Scientist: The target is a PpiC domain-containing protein from Prochlorococcus, possibly just one domain of it, and the binder is a nanobody.

The target sequence is: MENSFYKKIASWGLLRQIKAEEIIDENISSIRLPNQDEFNNLVKQWCRFNKIESEEALNSWKILNGLIDEKWEVFIVRKWQWSFWCVNNFEDKISNYYLERKSYLDMIEYSIIRVKNQNLANELFLRIKEEEETFEDIASKYSEGIEKKTNGHIGPVPLGNAHPLLAHLLQISEEGKLCSPRMIDNWWVIIRKEKLLNTSLNDEIINKLALELGGVFLNNSIDSFIKKNSLRTNIQ

The starting nanobody is: QVQLVETGGGLVQPGGSLRLSCTASGFTSNNSPMTWYRQAPGKQRELVAVIFSKKGSTNYTDSVRGRFTISRDNTKNMVYLQMNSLKPEDTAVYYCNVVNSGSWGQGTQVTVSS

The predicted pose of the binder on its target:
Amino acid sequence: MENSFYKKIASWGLLRQIKAEEIIDENISSIRLPNQDEFNNLVKQWCRFNKIESEEALNSWKILNGLIDEKWEVFIVRKWQWSFWCVNNFEDKISNYYLERKSYLDMIEYSIIRVKNQNLANELFLRIKEEEETFEDIASKYSEGIEKKTNGHIGPVPLGNAHPLLAHLLQISEEGKLCSPRMIDNWWVIIRKEKLLNTSLNDEIINKLALELGGVFLNNSIDSFIKKNSLRTNIQ
Amino acid sequence: QVQLVETGGGLVQPGGSLRLSCTASGFTSNNSPMTWYRQAPGKQRELVAVIFSKKGSTNYTDSVRGRFTISRDNTKNMVYLQMNSLKPEDTAVYYCNVVNSGSWGQGTQVTVSS
């Protein structure tokens, strides 16, 4: 009987979504309710994110979605409770996960010239270092990569998008300092770090990473549910 | 109601030390990470340090690593910031926060000048 319900929603392509919400509700039952100020702030932030700009628009939206009275409060509160649960439950993992994710959280702007020939790279480096030509002019004339079209400029992009050796050099370089030519991925490259937008482990990042870990937890829990309840029963 | 009260700021010479304290009241017994932020004139509020509740893991912004130490007393819902080797660029209003509280105190002024 319970399996017939889950088989139906699986046929609709909704099994994982519905089971995720059930698991969320099982876990947040012990999380406190927000006080009135916290609740008012949650509604305000939700309205801003969803571009609902008046009380009338909010009331209309609630009616159209069946979220009147207590259902609206549950809808808003359960999102906050899930975030709170994730932060508390995964607290011991957040610092390590932050270190692993940092290369994709940090953003980098840099300038690059790449050529196949080492002697050419050394000559171009000296011309830039001695201010005989700008980095941008040389990149537009001599670079053999796609960055030629942007005068050598790349970014802002996640630091983790770069080749590991390039990413390391950009992390340790001073902003604005011209680096000597280096061999990276079969290219002789000349780089200059323009701007590193470091991420810090602030409240926003803590919540973001906790929710990502929460997503992994949900997926694993759903996989276990399917393995025990759907694949082991005779469905014929 | 959540209330955050920062104390311990003051005027100090470069190289000096200060100890900031923060009391959080009105929170439940739920364990949450606690943080220190600072805001210099004309700048955005920036993270200084975070401390987690269970094992006391910490993280610091690079400019204070090795000079500042965050600590907490979970039984009193207090967090502390020991600031050593203070520099003029540490001059700011310092705020504590509890992650997910949505509330800020008035902060405490730290001024480092000769």

What is the site like?

Colleague: It is mostly helical. The target offers hydrophobic V87, I94, L201 and I206 among acidic E91, D92 and D203, with numbering sequential along each chain, including the nanobody. All structures and binding effects here are predictions from modelled interfaces, not measurements.

Scientist: What happens with V99K and N100K in the binder's CDR3?

Colleague: Computed binding drops sharply. V99 originally rests against target D203 and I206, and N100 hydrogen-bonds to target N207. The variant has no reliable pose. Long, charged lysines may be hard to accommodate here, though their effects can't be separated.

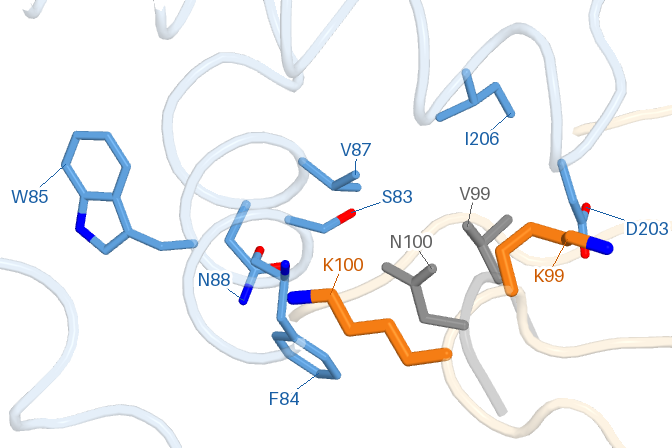
V99K and N100K are overlaid on the earlier pose near target V87, D203 and I206, with old side chains gray, new ones orange and target residues blue. Here and below, any dashes link polar atoms that lie close in one sampled model; the discussion ignores those that don't recur across predictions.

Scientist: And N100I alone?

Colleague: It scores below the baseline, still the starting design. Its placement is uncertain, but an isoleucine side chain cannot reproduce asparagine's hydrogen bond to target N207, which may explain the loss.

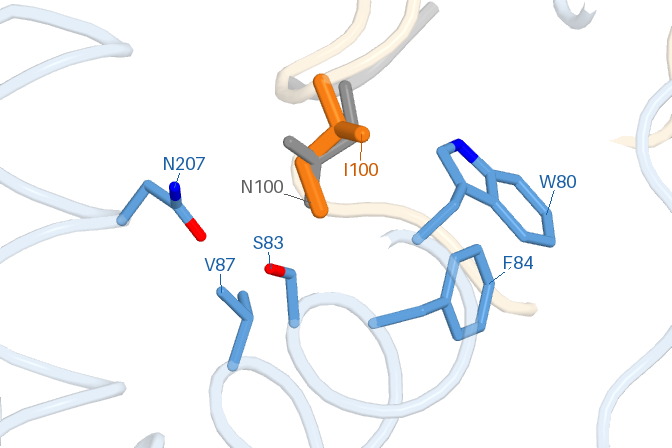
N100I is shown with target F84, V87 and N207.

Scientist: How about S57N in CDR2 with V99F?

Colleague: That is a large predicted gain, and it becomes the baseline. Binder F99 keeps valine's contacts with target D203 and I206 and also reaches V87 and N207, plausibly because the ring covers more surface. Where S57 only grazes target S95, N57 lies against target E91 and D92 and hydrogen-bonds to E91 through its backbone. The pose shifts too, adding hydrogen bonds from binder S32 to target R32 and binder S53 to target N88. Neither replacement can take sole credit.

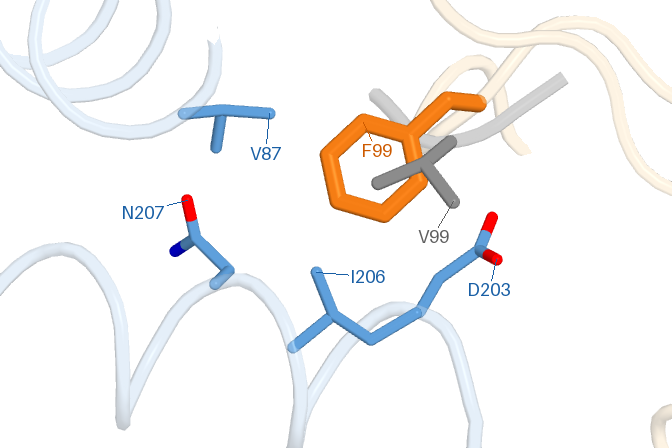
V99F is shown with target V87, D203, I206 and N207.

Scientist: What does S101L do in CDR3?

Colleague: Computed binding goes down. Serine only brushes target D37, E38 and N41, whereas leucine presses on E38. Hydrogen bonds from binder N100 to target Q45 and binder S103 to target D37 disappear, suggesting that a bulky hydrophobic group disturbs this polar edge.

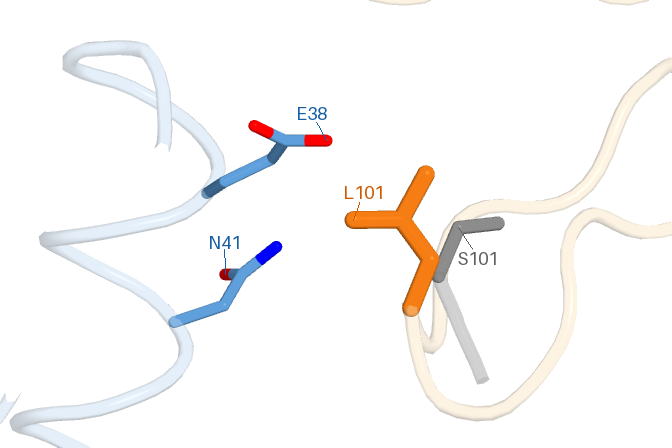
S101L is shown with target E38 and N41.

Scientist: Take F27K in CDR1 with V98N in CDR3.

Colleague: The pair scores far below the baseline, and no dependable pose emerges. Binder F27 had rested on target N35 and E38, while V98 hardly met the target. Losing the ring might matter, or asparagine might unsettle the base of CDR3.

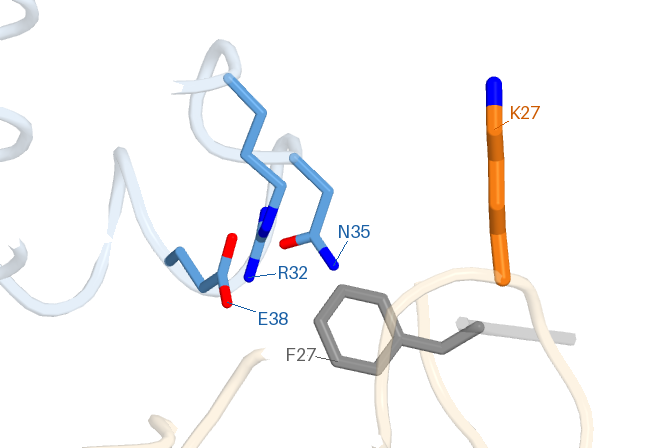
F27K is overlaid on the earlier pose near target R32, N35 and E38.

Scientist: What about N57P?

Colleague: Computed binding goes up, so proline is carried forward. It stays against target E91, giving up asparagine's backbone hydrogen bond there and its contact with target D92. Elsewhere, binder N31 gains packing on target F84 and a backbone hydrogen bond to N88, and binder P33 regains contact with target V87. Proline restricts the backbone, so it may favor a CDR2 shape that seats CDR1 better.

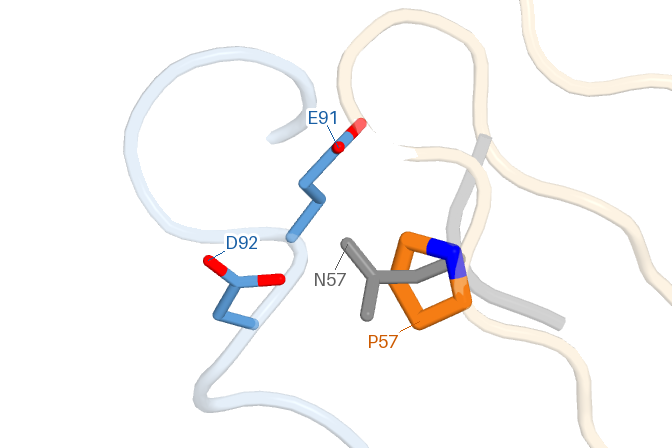
N57P is shown with target E91 and D92.

Scientist: And N59S in CDR2 with S101A?

Colleague: The prediction is essentially unchanged, and the baseline stays. Binder N59 hydrogen-bonds to target S95 and leans on L201, but the shorter serine scarcely reaches either. A101 remains as peripheral as S101, and binder N100 loses a hydrogen bond to target N41. Those contacts seem dispensable, unless the replacements offset each other.

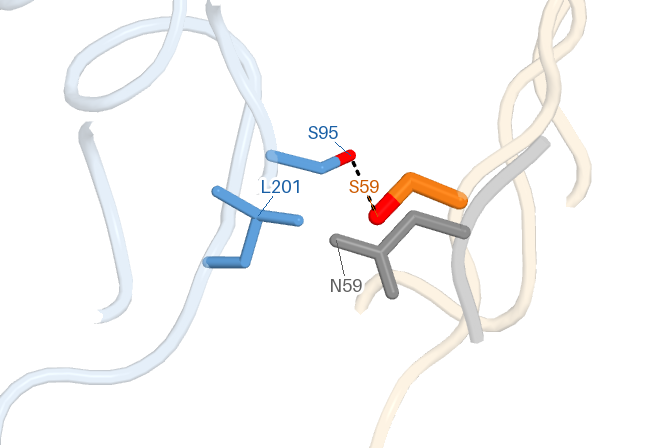
N59S is shown with target S95 and L201.

Scientist: Suppose we pair N59W with F99N.

Colleague: There the predicted loss is large, with no trustworthy arrangement of the complex. A small, polar asparagine is unlikely to replace F99's packing on target V87 and I206. Tryptophan could also crowd the space beside target S95 and L201.

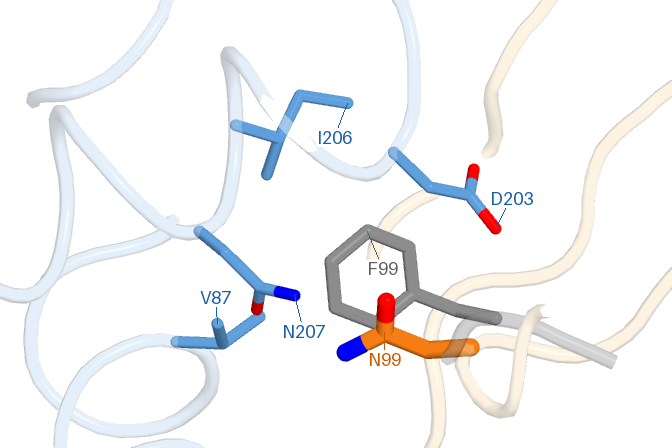
F99N is overlaid on the earlier pose near target V87, D203, I206 and N207.

Scientist: What comes of F52Y in CDR2?

Colleague: Computed binding falls steeply. Binder F52 nestles against target V87, E91, I94 and I206, and tyrosine adds only a hydroxyl. The variant's pose is unresolved, but that group may lack room or a hydrogen-bond partner in this largely hydrophobic patch.

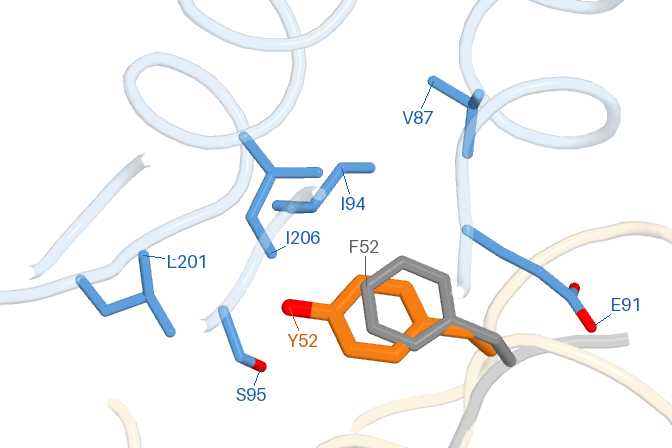
F52Y is overlaid on the earlier pose near target V87, E91, I94 and I206.

Scientist: How do F99A and S103N fare in CDR3?

Colleague: They score well below the baseline and cannot be positioned with confidence. Alanine removes the ring spanning target V87, D203, I206 and N207, while asparagine may disrupt S103's hydrogen bond to target D37. The result fits a need for bulk at binder position 99 without isolating it.

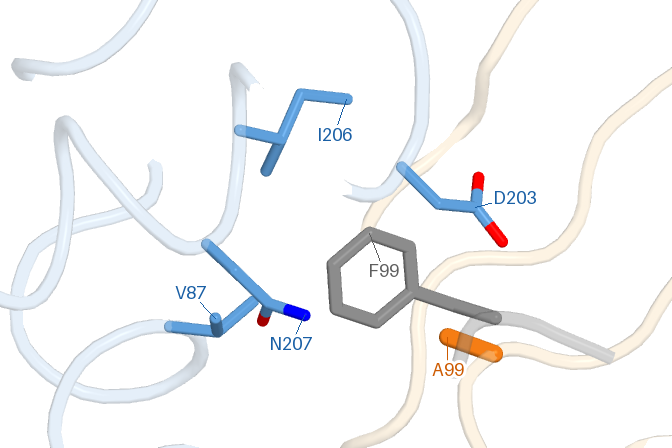
F99A is overlaid on the earlier pose near target V87, D203, I206 and N207.

Scientist: And F52L with S101V?

Colleague: This brings a heavy predicted loss and leaves the binding geometry unclear. Leucine is hydrophobic but may not fill the flat ring's place against target V87, I94 and I206. Valine also adds nonpolar bulk near target E38, so either could contribute.

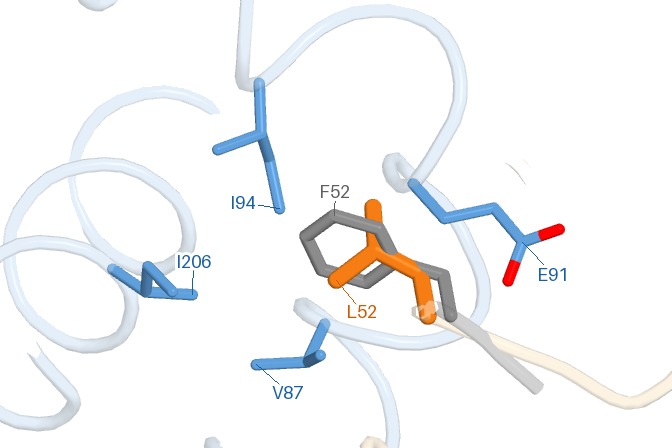
F52L is overlaid on the earlier pose near target V87, E91, I94 and I206.

Scientist: What if F52Y comes with its neighbor S53G?

Colleague: Computed binding goes far down, without a settled pose. Glycine removes the serine hydroxyl that bonds to target N88 and may loosen CDR2. But F52Y alone already causes a large predicted loss, so this says little about binder position 53.

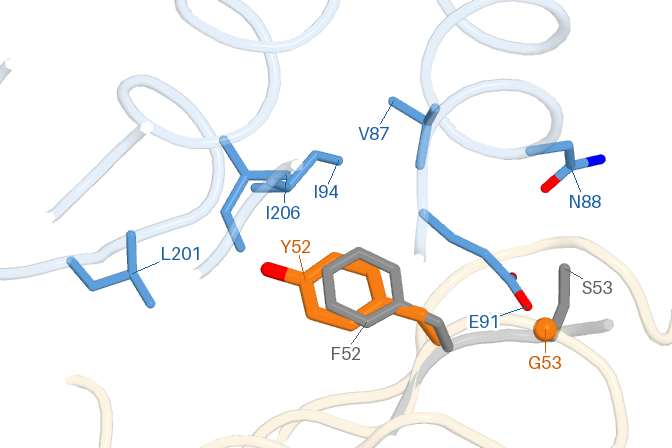
F52Y and S53G are overlaid on the earlier pose near target V87, N88, E91 and I94.

Scientist: Consider S32F in CDR1 with G102W in CDR3.

Colleague: That variant scores far lower. Binder F32 trades serine's hydrogen bond to target R32 for packing on R32 and F84. Binder W102 lies on target N41 and Q45, where glycine only skims N41. Meanwhile, binder F27 loses target R32, and binder N31 loses target F84 and N88. The added bulk seems to displace useful contacts.

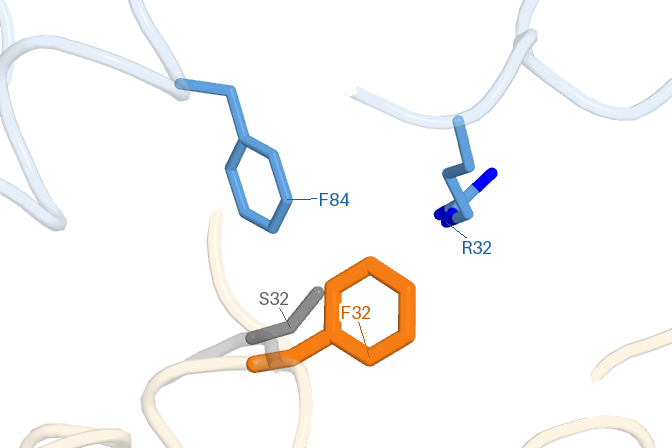
S32F is shown with target R32 and F84.

Scientist: What is the effect of N100D?

Colleague: It produces a large predicted loss. Aspartate keeps the backbone hydrogen bond to target D203 but loses the bond to target N41. Binder F27 and S32 also let go of target R32, and binder S103 of target D37. The shape hardly changes, so a negative charge near target D203 is a plausible cause.

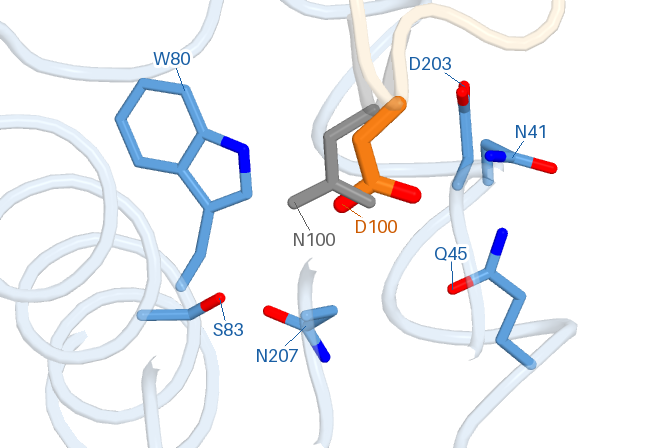
N100D is shown with target N41, Q45, D203 and N207.

Scientist: And S32Y by itself?

Colleague: Computed binding goes down. Tyrosine preserves a hydrogen bond to target R32 and adds packing on R32 and F84. Yet binder F27 and N31 lose their packing on those same residues, and binder N100 loses its bond to target N41. As with phenylalanine, the ring appears to compete with its neighbors.

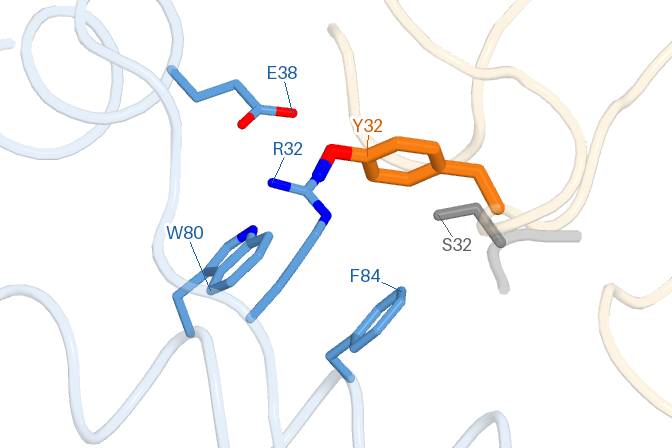
S32Y is shown with target R32 and F84.

Scientist: How about F27W with F52Y?

Colleague: Together they score far below the baseline, with no credible pose. Tryptophan enlarges the binder ring that rests on target R32, but the tyrosine facing the target's hydrophobic patch could account for the loss alone. F27W's own effect remains unknown.

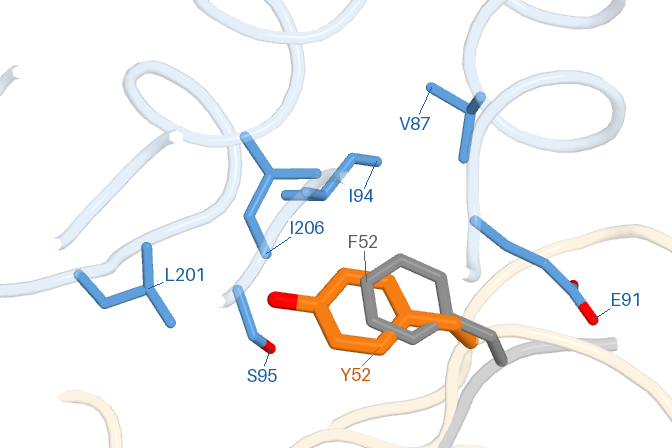
F52Y is overlaid on the earlier pose near target V87, E91, I94 and I206.

Scientist: What about N31D in CDR1 with S53A?

Colleague: That gives a predicted gain, and both are kept. Binder D31 retains asparagine's packing on target F84 and backbone hydrogen bond to N88, and adds packing and a salt bridge with target R32. Binder A53 gives up serine's bond to target N88 but keeps its backbone bond to E91. Binder N100 also loses a bond to target N41. The new charge pair is an appealing explanation, though neither replacement appears alone.

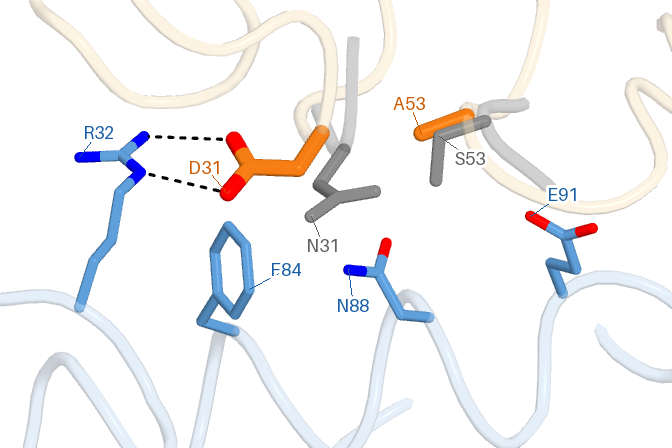
N31D and S53A are shown with target R32, F84, N88 and E91.

Scientist: Which design comes out best overall?

Colleague: This one, carrying N31D, S53A, S57P and V99F. It scores far above the start in predicted binding, and its interface is confidently modelled.

Its sequence is: QVQLVETGGGLVQPGGSLRLSCTASGFTSNDSPMTWYRQAPGKQRELVAVIFAKKGPTNYTDSVRGRFTISRDNTKNMVYLQMNSLKPEDTAVYYCNVFNSGSWGQGTQVTVSS

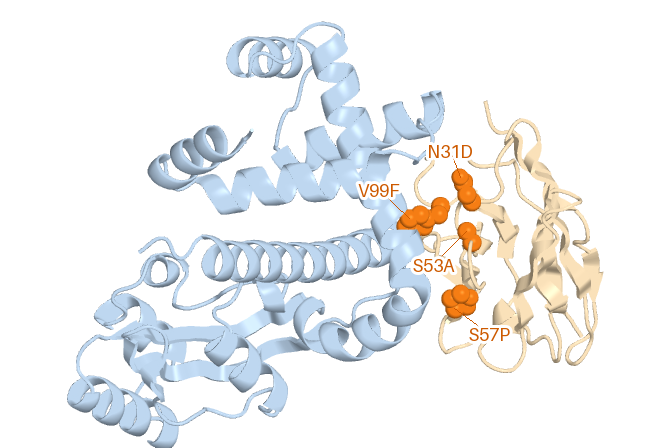
The final complex is shown with the target pale blue, the binder pale orange and the side chains that differ from the start as orange spheres.

Scientist: So what does this target want from a binder?

Colleague: The predictions favor phenylalanines at binder positions 52 and 99, covering target V87 and I206, with F52 also reaching I94. Around them, the CDR2 backbone hydrogen-bonds to target E91, binder K55 pairs with target D92, and binder Y37 and N97 hydrogen-bond to target D203, although those three side chains are never varied. Proline suits binder position 57. Aspartate at 31, facing target R32, is favored together with alanine at 53. Small residues fit best at binder positions 32 and 101, and a neutral, polar asparagine at 100.

The predictions disfavor tyrosine at binder position 52, aromatic rings at 32, leucine at 101, and isoleucine or aspartate at 100. Shrinking the ring at 52 or 99 also looks risky, though that evidence comes from paired replacements.